# Fitting a minibinder to an aromatic surface with acidic neighbours

The site on this bacterial target, a mycothiol-dependent maleylpyruvate isomerase metal-binding domain-containing protein, posed a problem of mixed chemistry. Aromatic and aliphatic side chains, which favor burial, lay among histidines, amides and glutamates, which are costly to take out of water. All structures and outcomes here were predicted by computation, and none was measured.

Target sequence: MDALDILKYGHLTVVSTVKGLPEDQWETPNVCGWWSSKNIIAHLASFELVLVEILSTFIEDVPAPTLKKFGESPQGFNDESVAERQHLTPAETWAKYEKTQARAMELMAEIPVEVRRQKGQLPWYGLEYDLEDFVVYTFYGHKREHMAQINVFLDLLTSKNQ

Starting binder, 71 residues: RNLLRRLRGGKMPIMKEIFYDLFMAGLTEEEMKERLEEELKKNGFSDEDIEFFMENFESFKNFFAFMLFMH

Here is the predicted structure of the unmutated complex.
Amino acid sequence: MDALDILKYGHLTVVSTVKGLPEDQWETPNVCGWWSSKNIIAHLASFELVLVEILSTFIEDVPAPTLKKFGESPQGFNDESVAERQHLTPAETWAKYEKTQARAMELMAEIPVEVRRQKGQLPWYGLEYDLEDFVVYTFYGHKREHMAQINVFLDLLTSKNQ
Amino acid sequence: RNLLRRLRGGKMPIMKEIFYDLFMAGLTEEEMKERLEEELKKNGFSDEDIEFFMENFESFKNFFAFMLFMH
């Protein structure tokens, strides 16, 4: 399984779930804790930015400030990232997620396959992991778990309308 | 050198709980490192394992940050 396929199908899970989400239900609270579906997508956008920063370090010598912020204070990161994006509309929130996800795909495509499979390239996470391992363990499952929360919300809406 | 190998034998749940508590306490990185060593001793980790966790503190911290808070 290719790292690009992992990112592609993780994203397609998000796309397929969001297609079923009525426009007027994006801001309904308590889909995940107190978070709405819009908040979930904003949260995913914050981690897509973390991924873009990680992948950028494989291409050039640049800092990863969002990754650093997460690593230093992970307990506050999620709600802060959602709060920073609360002023956005659902459409703007989706656009930020989608653009950042597309950028992650572009960067991953620029990294040679042999480099993606080299261990030791993520010393800050663990020397035994390659980039493909990291993406599988963190970004693929994370998207599927949050989409399950939105899908449960959609199922409950359908049940109440019957 | 395998992080997962060192966490076998029921150590993963213990380490998750320790790191969760460390993160939630709002400690500096140095305070977290000192407190981690104390918690590992209290939980009966061998001196060899404690040395390994302390030598690889940053990696374990980031690993557990993703495990505990990327949700």

The binder initially laid its fourth helix against target Phe70, Pro74 and Trp124, with its first two helices alongside and its tail reaching target His43 and His142. Each round made changes to the working design, meaning the best binder so far.

## Around target Glu72 and the binder's second helix

Round 1 assessed p.Glu29Ser + p.Lys61Gln, and the variant was predicted to bind more strongly than the start. Binder Lys61 had hydrogen-bonded to the backbone of target Gly71, whereas Gln61 rested against target Gly71 and Glu72. Binder Ser29 grazed that glutamate, where Glu29 had made no lasting contact. Removing an acid near another acid may have helped, but neither change was isolated. Both were carried forward.

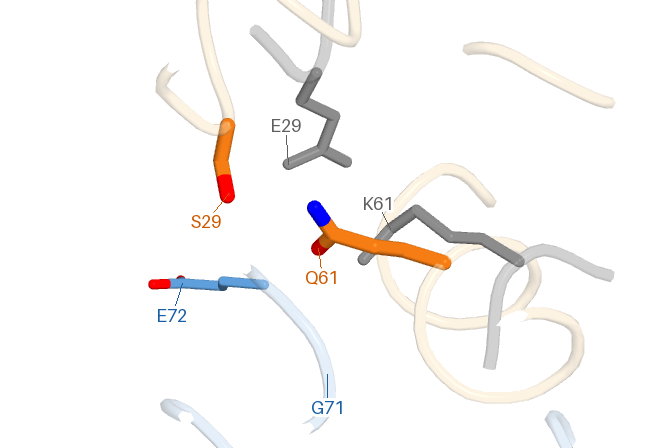
The changes p.Glu29Ser + p.Lys61Gln beside target Gly71 and Glu72, with old side chains gray, new ones orange and target residues blue. Only one of the repeated predictions is pictured each time, with dashes for its possible hydrogen bonds; the discussion ignores those that don't recur across predictions.

Round 2 tried p.Tyr20Lys; the computed verdict was strongly detrimental. Neither side chain held a contact with the target, and although binder Ser59 left target Trp124, the contacts hardly explained so large a loss. The tyrosine may have supported the binder's own fold.

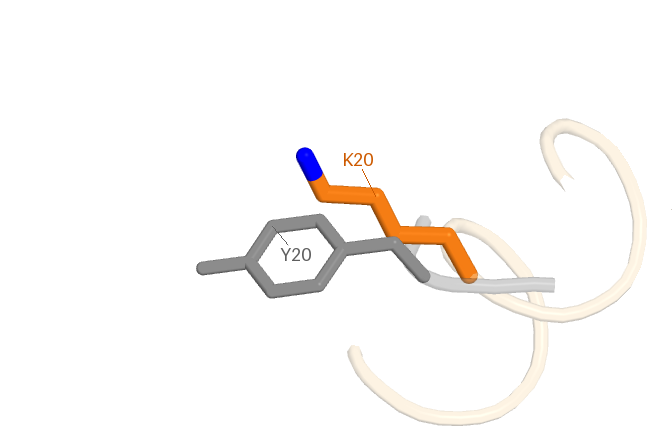
The change p.Tyr20Lys, with no target residue near enough to draw.

## The fourth helix between target Phe70 and Trp124

In round 3, the predicted affinity conferred by p.Gln61His + p.Phe69Met fell far below that of the working design. Binder Phe69 had lain against target Phe70, Pro74 and Gln75, two helical turns beyond binder Gln61. The variant could not be placed reliably on the target, so there were no new contacts to interpret.

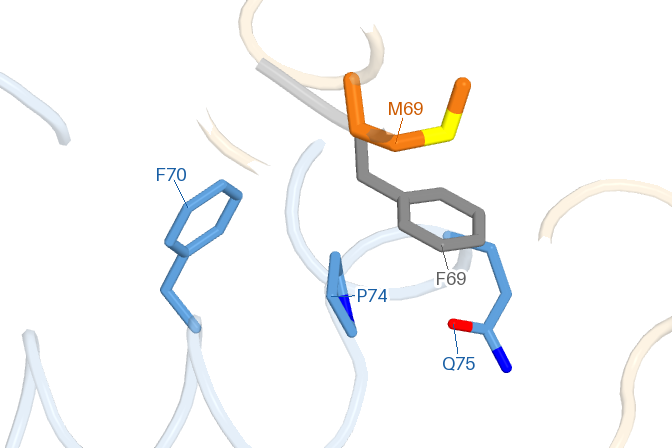
The change p.Phe69Met with target Phe70, Pro74 and Gln75.

Round 4 assessed p.Phe66Tyr + p.Phe69Tyr, and the variant was expected to bind much less strongly. Binder Phe66 had nestled among target Leu67, Phe70, Trp124, Phe134 and Thr138. Burying hydroxyls without partners could have been costly, but no trustworthy pose emerged, and either ring might have been responsible.

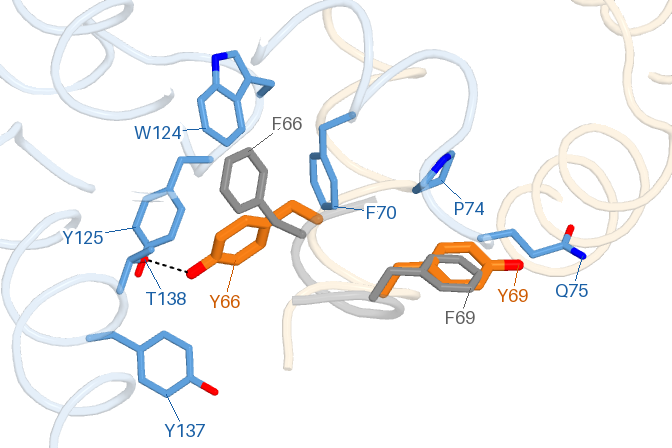
The changes p.Phe66Tyr + p.Phe69Tyr among target residues including Phe70, Pro74, Trp124 and Thr138.

For p.Ser29Glu + p.Ser59Asp, in round 5, the modelled verdict was detrimental. Binder Asp59 leaned on target Trp124 as the serine had, while the restored Glu29 sat close to target Glu72. Charge repulsion and partial burial of the aspartate were both plausible costs.

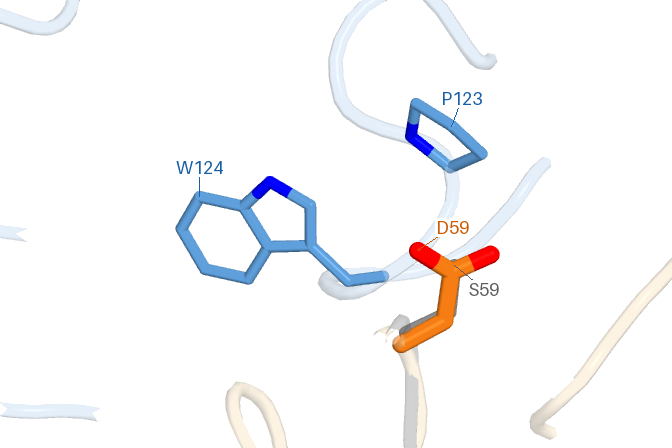
The change p.Ser59Asp beside target Pro123 and Trp124.

In round 6, the computed affinity with p.Phe69Gly trailed that of the working design by a wide margin. Glycine removed the ring that had covered target Phe70, Pro74 and Gln75, and the binder's placement became uncertain. This lone change implicated position 69 directly, probably through lost packing and perhaps a looser helix end.

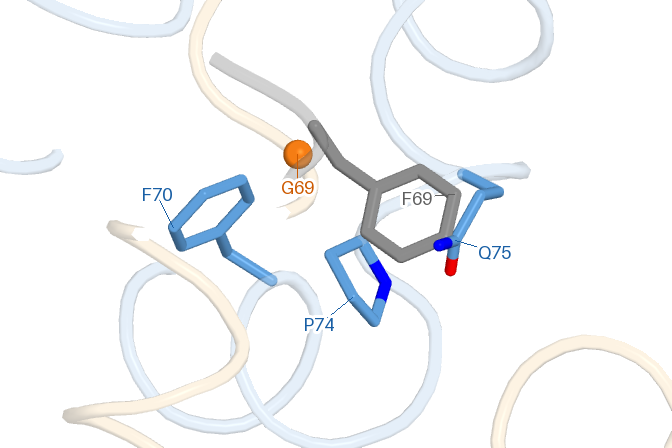
The change p.Phe69Gly opposite target Phe70, Pro74 and Gln75.

Round 7 examined p.Leu3Trp + p.Phe69His, and predicted binding was far weaker. Binder Trp3 kept the leucine's contact with target Trp124 and added a hydrogen bond to the backbone of target Pro123. Binder His69 retained the phenylalanine's partners. The contacts thus did not explain the drop, though a smaller, more polar ring may have suited this patch poorly.

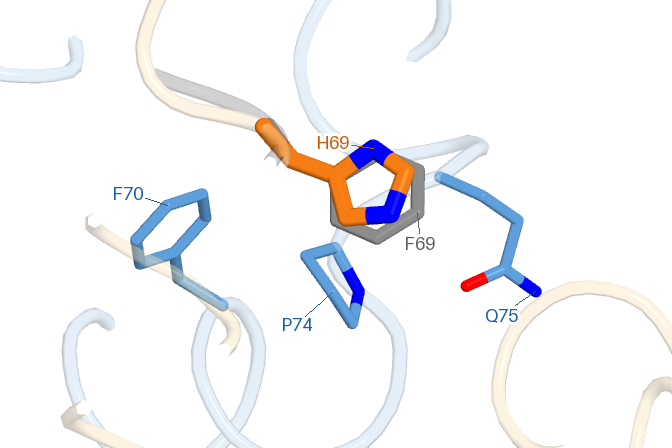
The change p.Phe69His against target Phe70, Pro74 and Gln75.

## The amino terminus and the target loop around Glu128

Round 8 tried p.Leu4Asp + p.Met24Phe; the predicted effect was detrimental. Binder Leu4 had touched target Gly126, whereas Asp4 brought its negative charge near target Glu128. Binder Phe24 met target Gln75, as the methionine had. Repulsion was the more obvious suspect, although the pair was never separated.

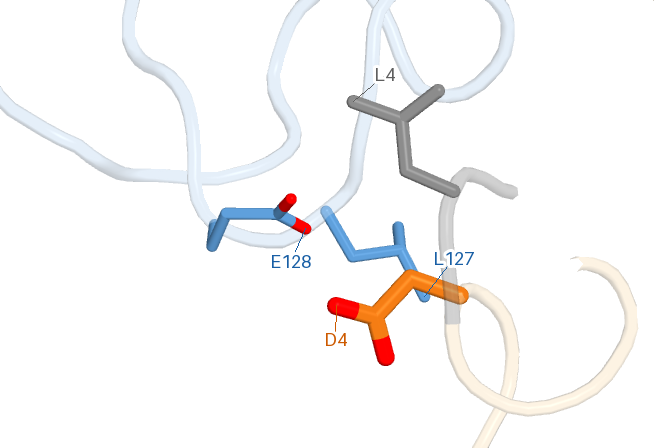
The change p.Leu4Asp near target Leu127 and Glu128, with the old binder superimposed on the new pose.

In round 9, the modelled affinity conferred by p.Arg1Ser + p.Ser29Glu trailed that of the working design. Binder residue 1 only brushed target Leu127 in either form, while binder Glu29 again approached target Glu72. This echoed round 5, but losing the arginine's positive charge could also have mattered.

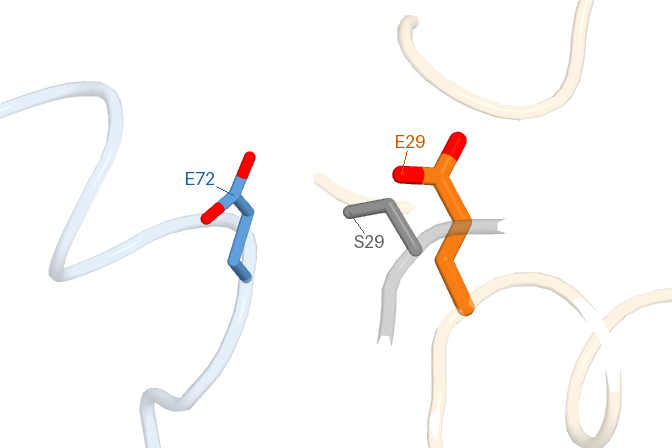
The change p.Ser29Glu next to target Glu72.

## From target Leu67 to the histidines

Round 10 assessed p.Asn62Leu, and the variant was predicted to bind more strongly than the working design. Binder Asn62 had rested on target Trp124; leucine kept that contact and also reached target Leu67. Replacing an amide with a similarly sized hydrocarbon probably suited these two nonpolar neighbours. Leu62 joined the working design.

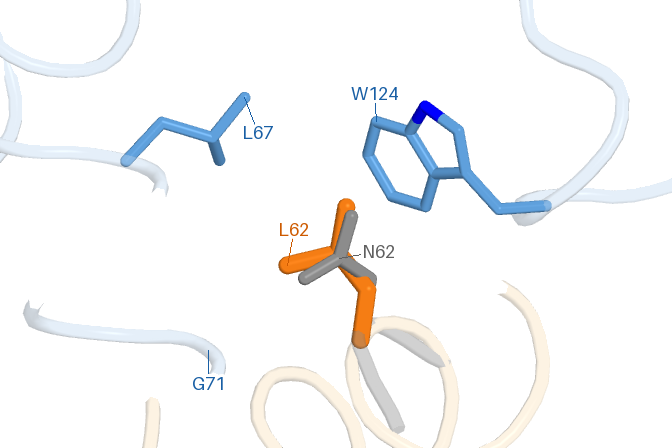
The change p.Asn62Leu with target Leu67, Gly71 and Trp124.

For p.Leu4Ile + p.Phe69Gly, in round 11, the computed verdict was detrimental. Binder Ile4 lost the contact that leucine had made with target Tyr129. Binder Gly69 kept its backbone hydrogen bond to target Asn78 but none of the ring's packing. New contacts from binder Ser29 and Met32 to target Glu72 apparently did not compensate.

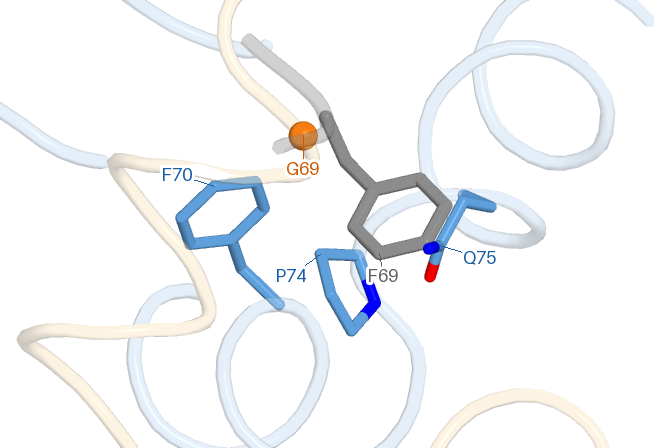
The change p.Phe69Gly beside target Phe70, Pro74 and Gln75.

In round 12, the expected affinity with p.His71Gln roughly equalled that of the working design. The binder's terminal residue kept backbone hydrogen bonds to target His43 and His146 while losing the one to Asn78. Bonding through the main chain may explain why the side chain mattered little. The working design retained His71.

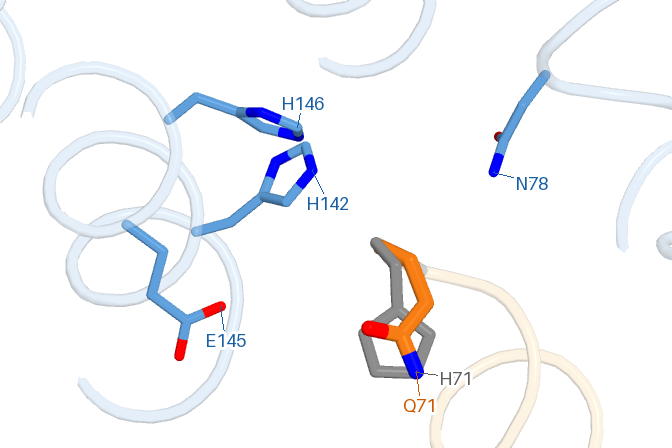
The change p.His71Gln near target Asn78, His142, Glu145 and His146.

Round 13 examined p.Gln61Ile + p.Met70Arg, and modelled binding was much weaker. Binder Ile61 touched target Gly71 but no longer Glu72. Binder Arg70 gained a salt bridge to target Glu145 and backbone hydrogen bonds to His43 and His142, yet gave up the methionine's contacts with target Phe47 and Phe139. The polar gains may not have repaid that lost burial, although the isoleucine could have contributed.

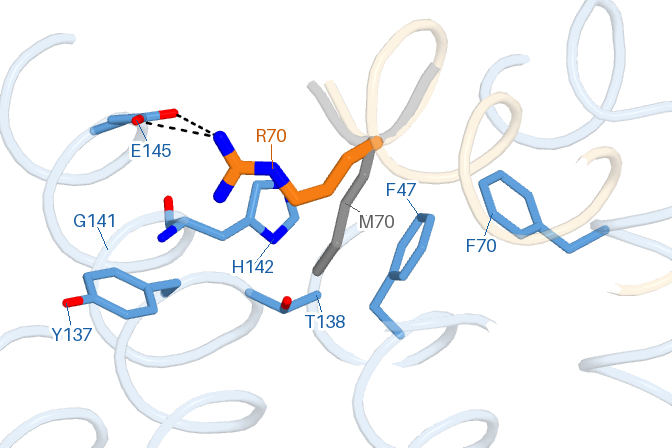
The change p.Met70Arg among target residues including Phe47, Thr138, His142 and Glu145.

## The binder's second and fourth helices

Round 14 tried p.Asp21Gly; the predicted effect was inconsequential. Neither residue engaged the target steadily from this second-helix position, which fitted the result. Asp21 stayed in the working design.

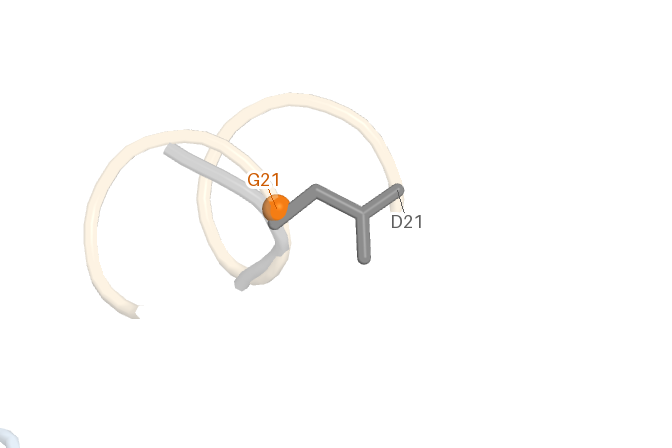
The change p.Asp21Gly, with no target residue close enough to show.

In round 15, the computed affinity conferred by p.Phe69Lys lagged far behind that of the working design. Binder Lys69 formed a salt bridge with target Glu145 and abandoned target Phe70, Pro74, Gln75 and Asn78. Binder Met70 also came away from target Phe47 and Phe139. An ion pair seemed a poor substitute for this packing.

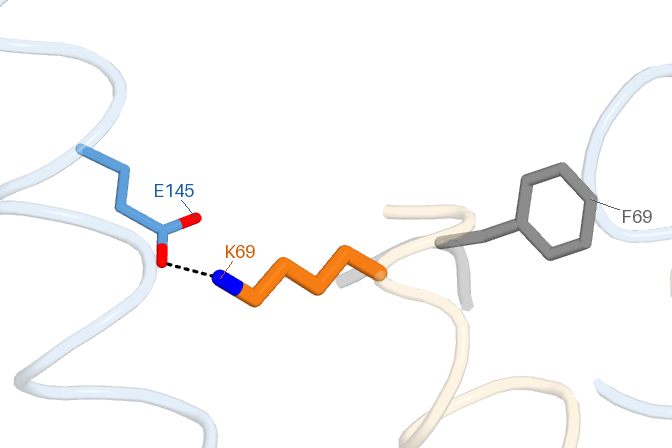
The change p.Phe69Lys with target Glu145, the old binder overlaid on the new pose.

Round 16 assessed p.Gln61Met, and the variant was predicted to bind less strongly. Methionine only skimmed target Gly71 and Glu72, where glutamine had sat closely, and binder Ala65 lost touch with target Gly71. An amide probably matched this polar edge better than a thioether.

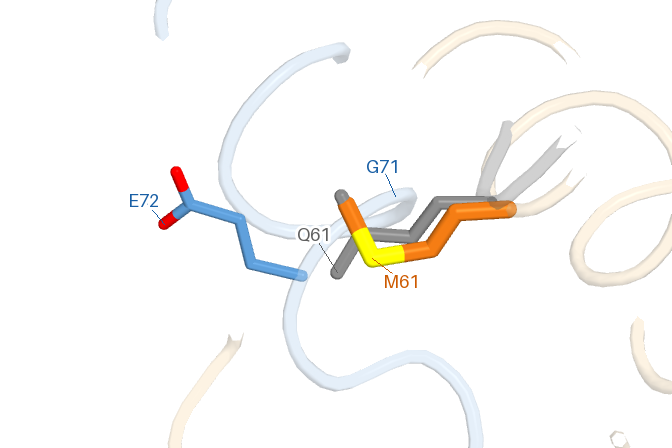
The change p.Gln61Met beside target Gly71 and Glu72.

## The interface as a whole

The best design overall came from round 10 and carried p.Glu29Ser + p.Lys61Gln + p.Asn62Leu. It was predicted to be far better than the start, with a confidently modelled interface.

Final sequence: RNLLRRLRGGKMPIMKEIFYDLFMAGLTSEEMKERLEEELKKNGFSDEDIEFFMENFESFQLFFAFMLFMH

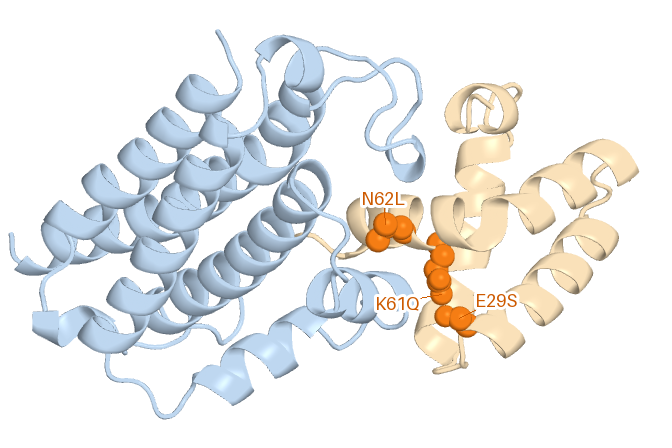
The whole final complex, with the target pale blue, the binder pale orange and side chains that differ from the start as orange spheres.

The predictions favored a nonpolar face along the binder's fourth helix and tail. The clearest evidence supported binder Leu62 against target Leu67 and Trp124, and binder Phe69 against target Phe70, Pro74 and Gln75. Binder Phe66 and Met70 also lay among target aromatics and looked worth keeping, though neither was changed alone. Around this face, the predictions favored glutamine at binder position 61, tyrosine over lysine at 20 and, less certainly, serine at 29 and leucine at 4. Binder positions 21 and 71 tolerated the replacements tried.

The predictions disfavored designs that put acids near target Glu72 or Glu128, replaced the phenylalanine at binder position 69, or traded nonpolar packing for a salt bridge to target Glu145.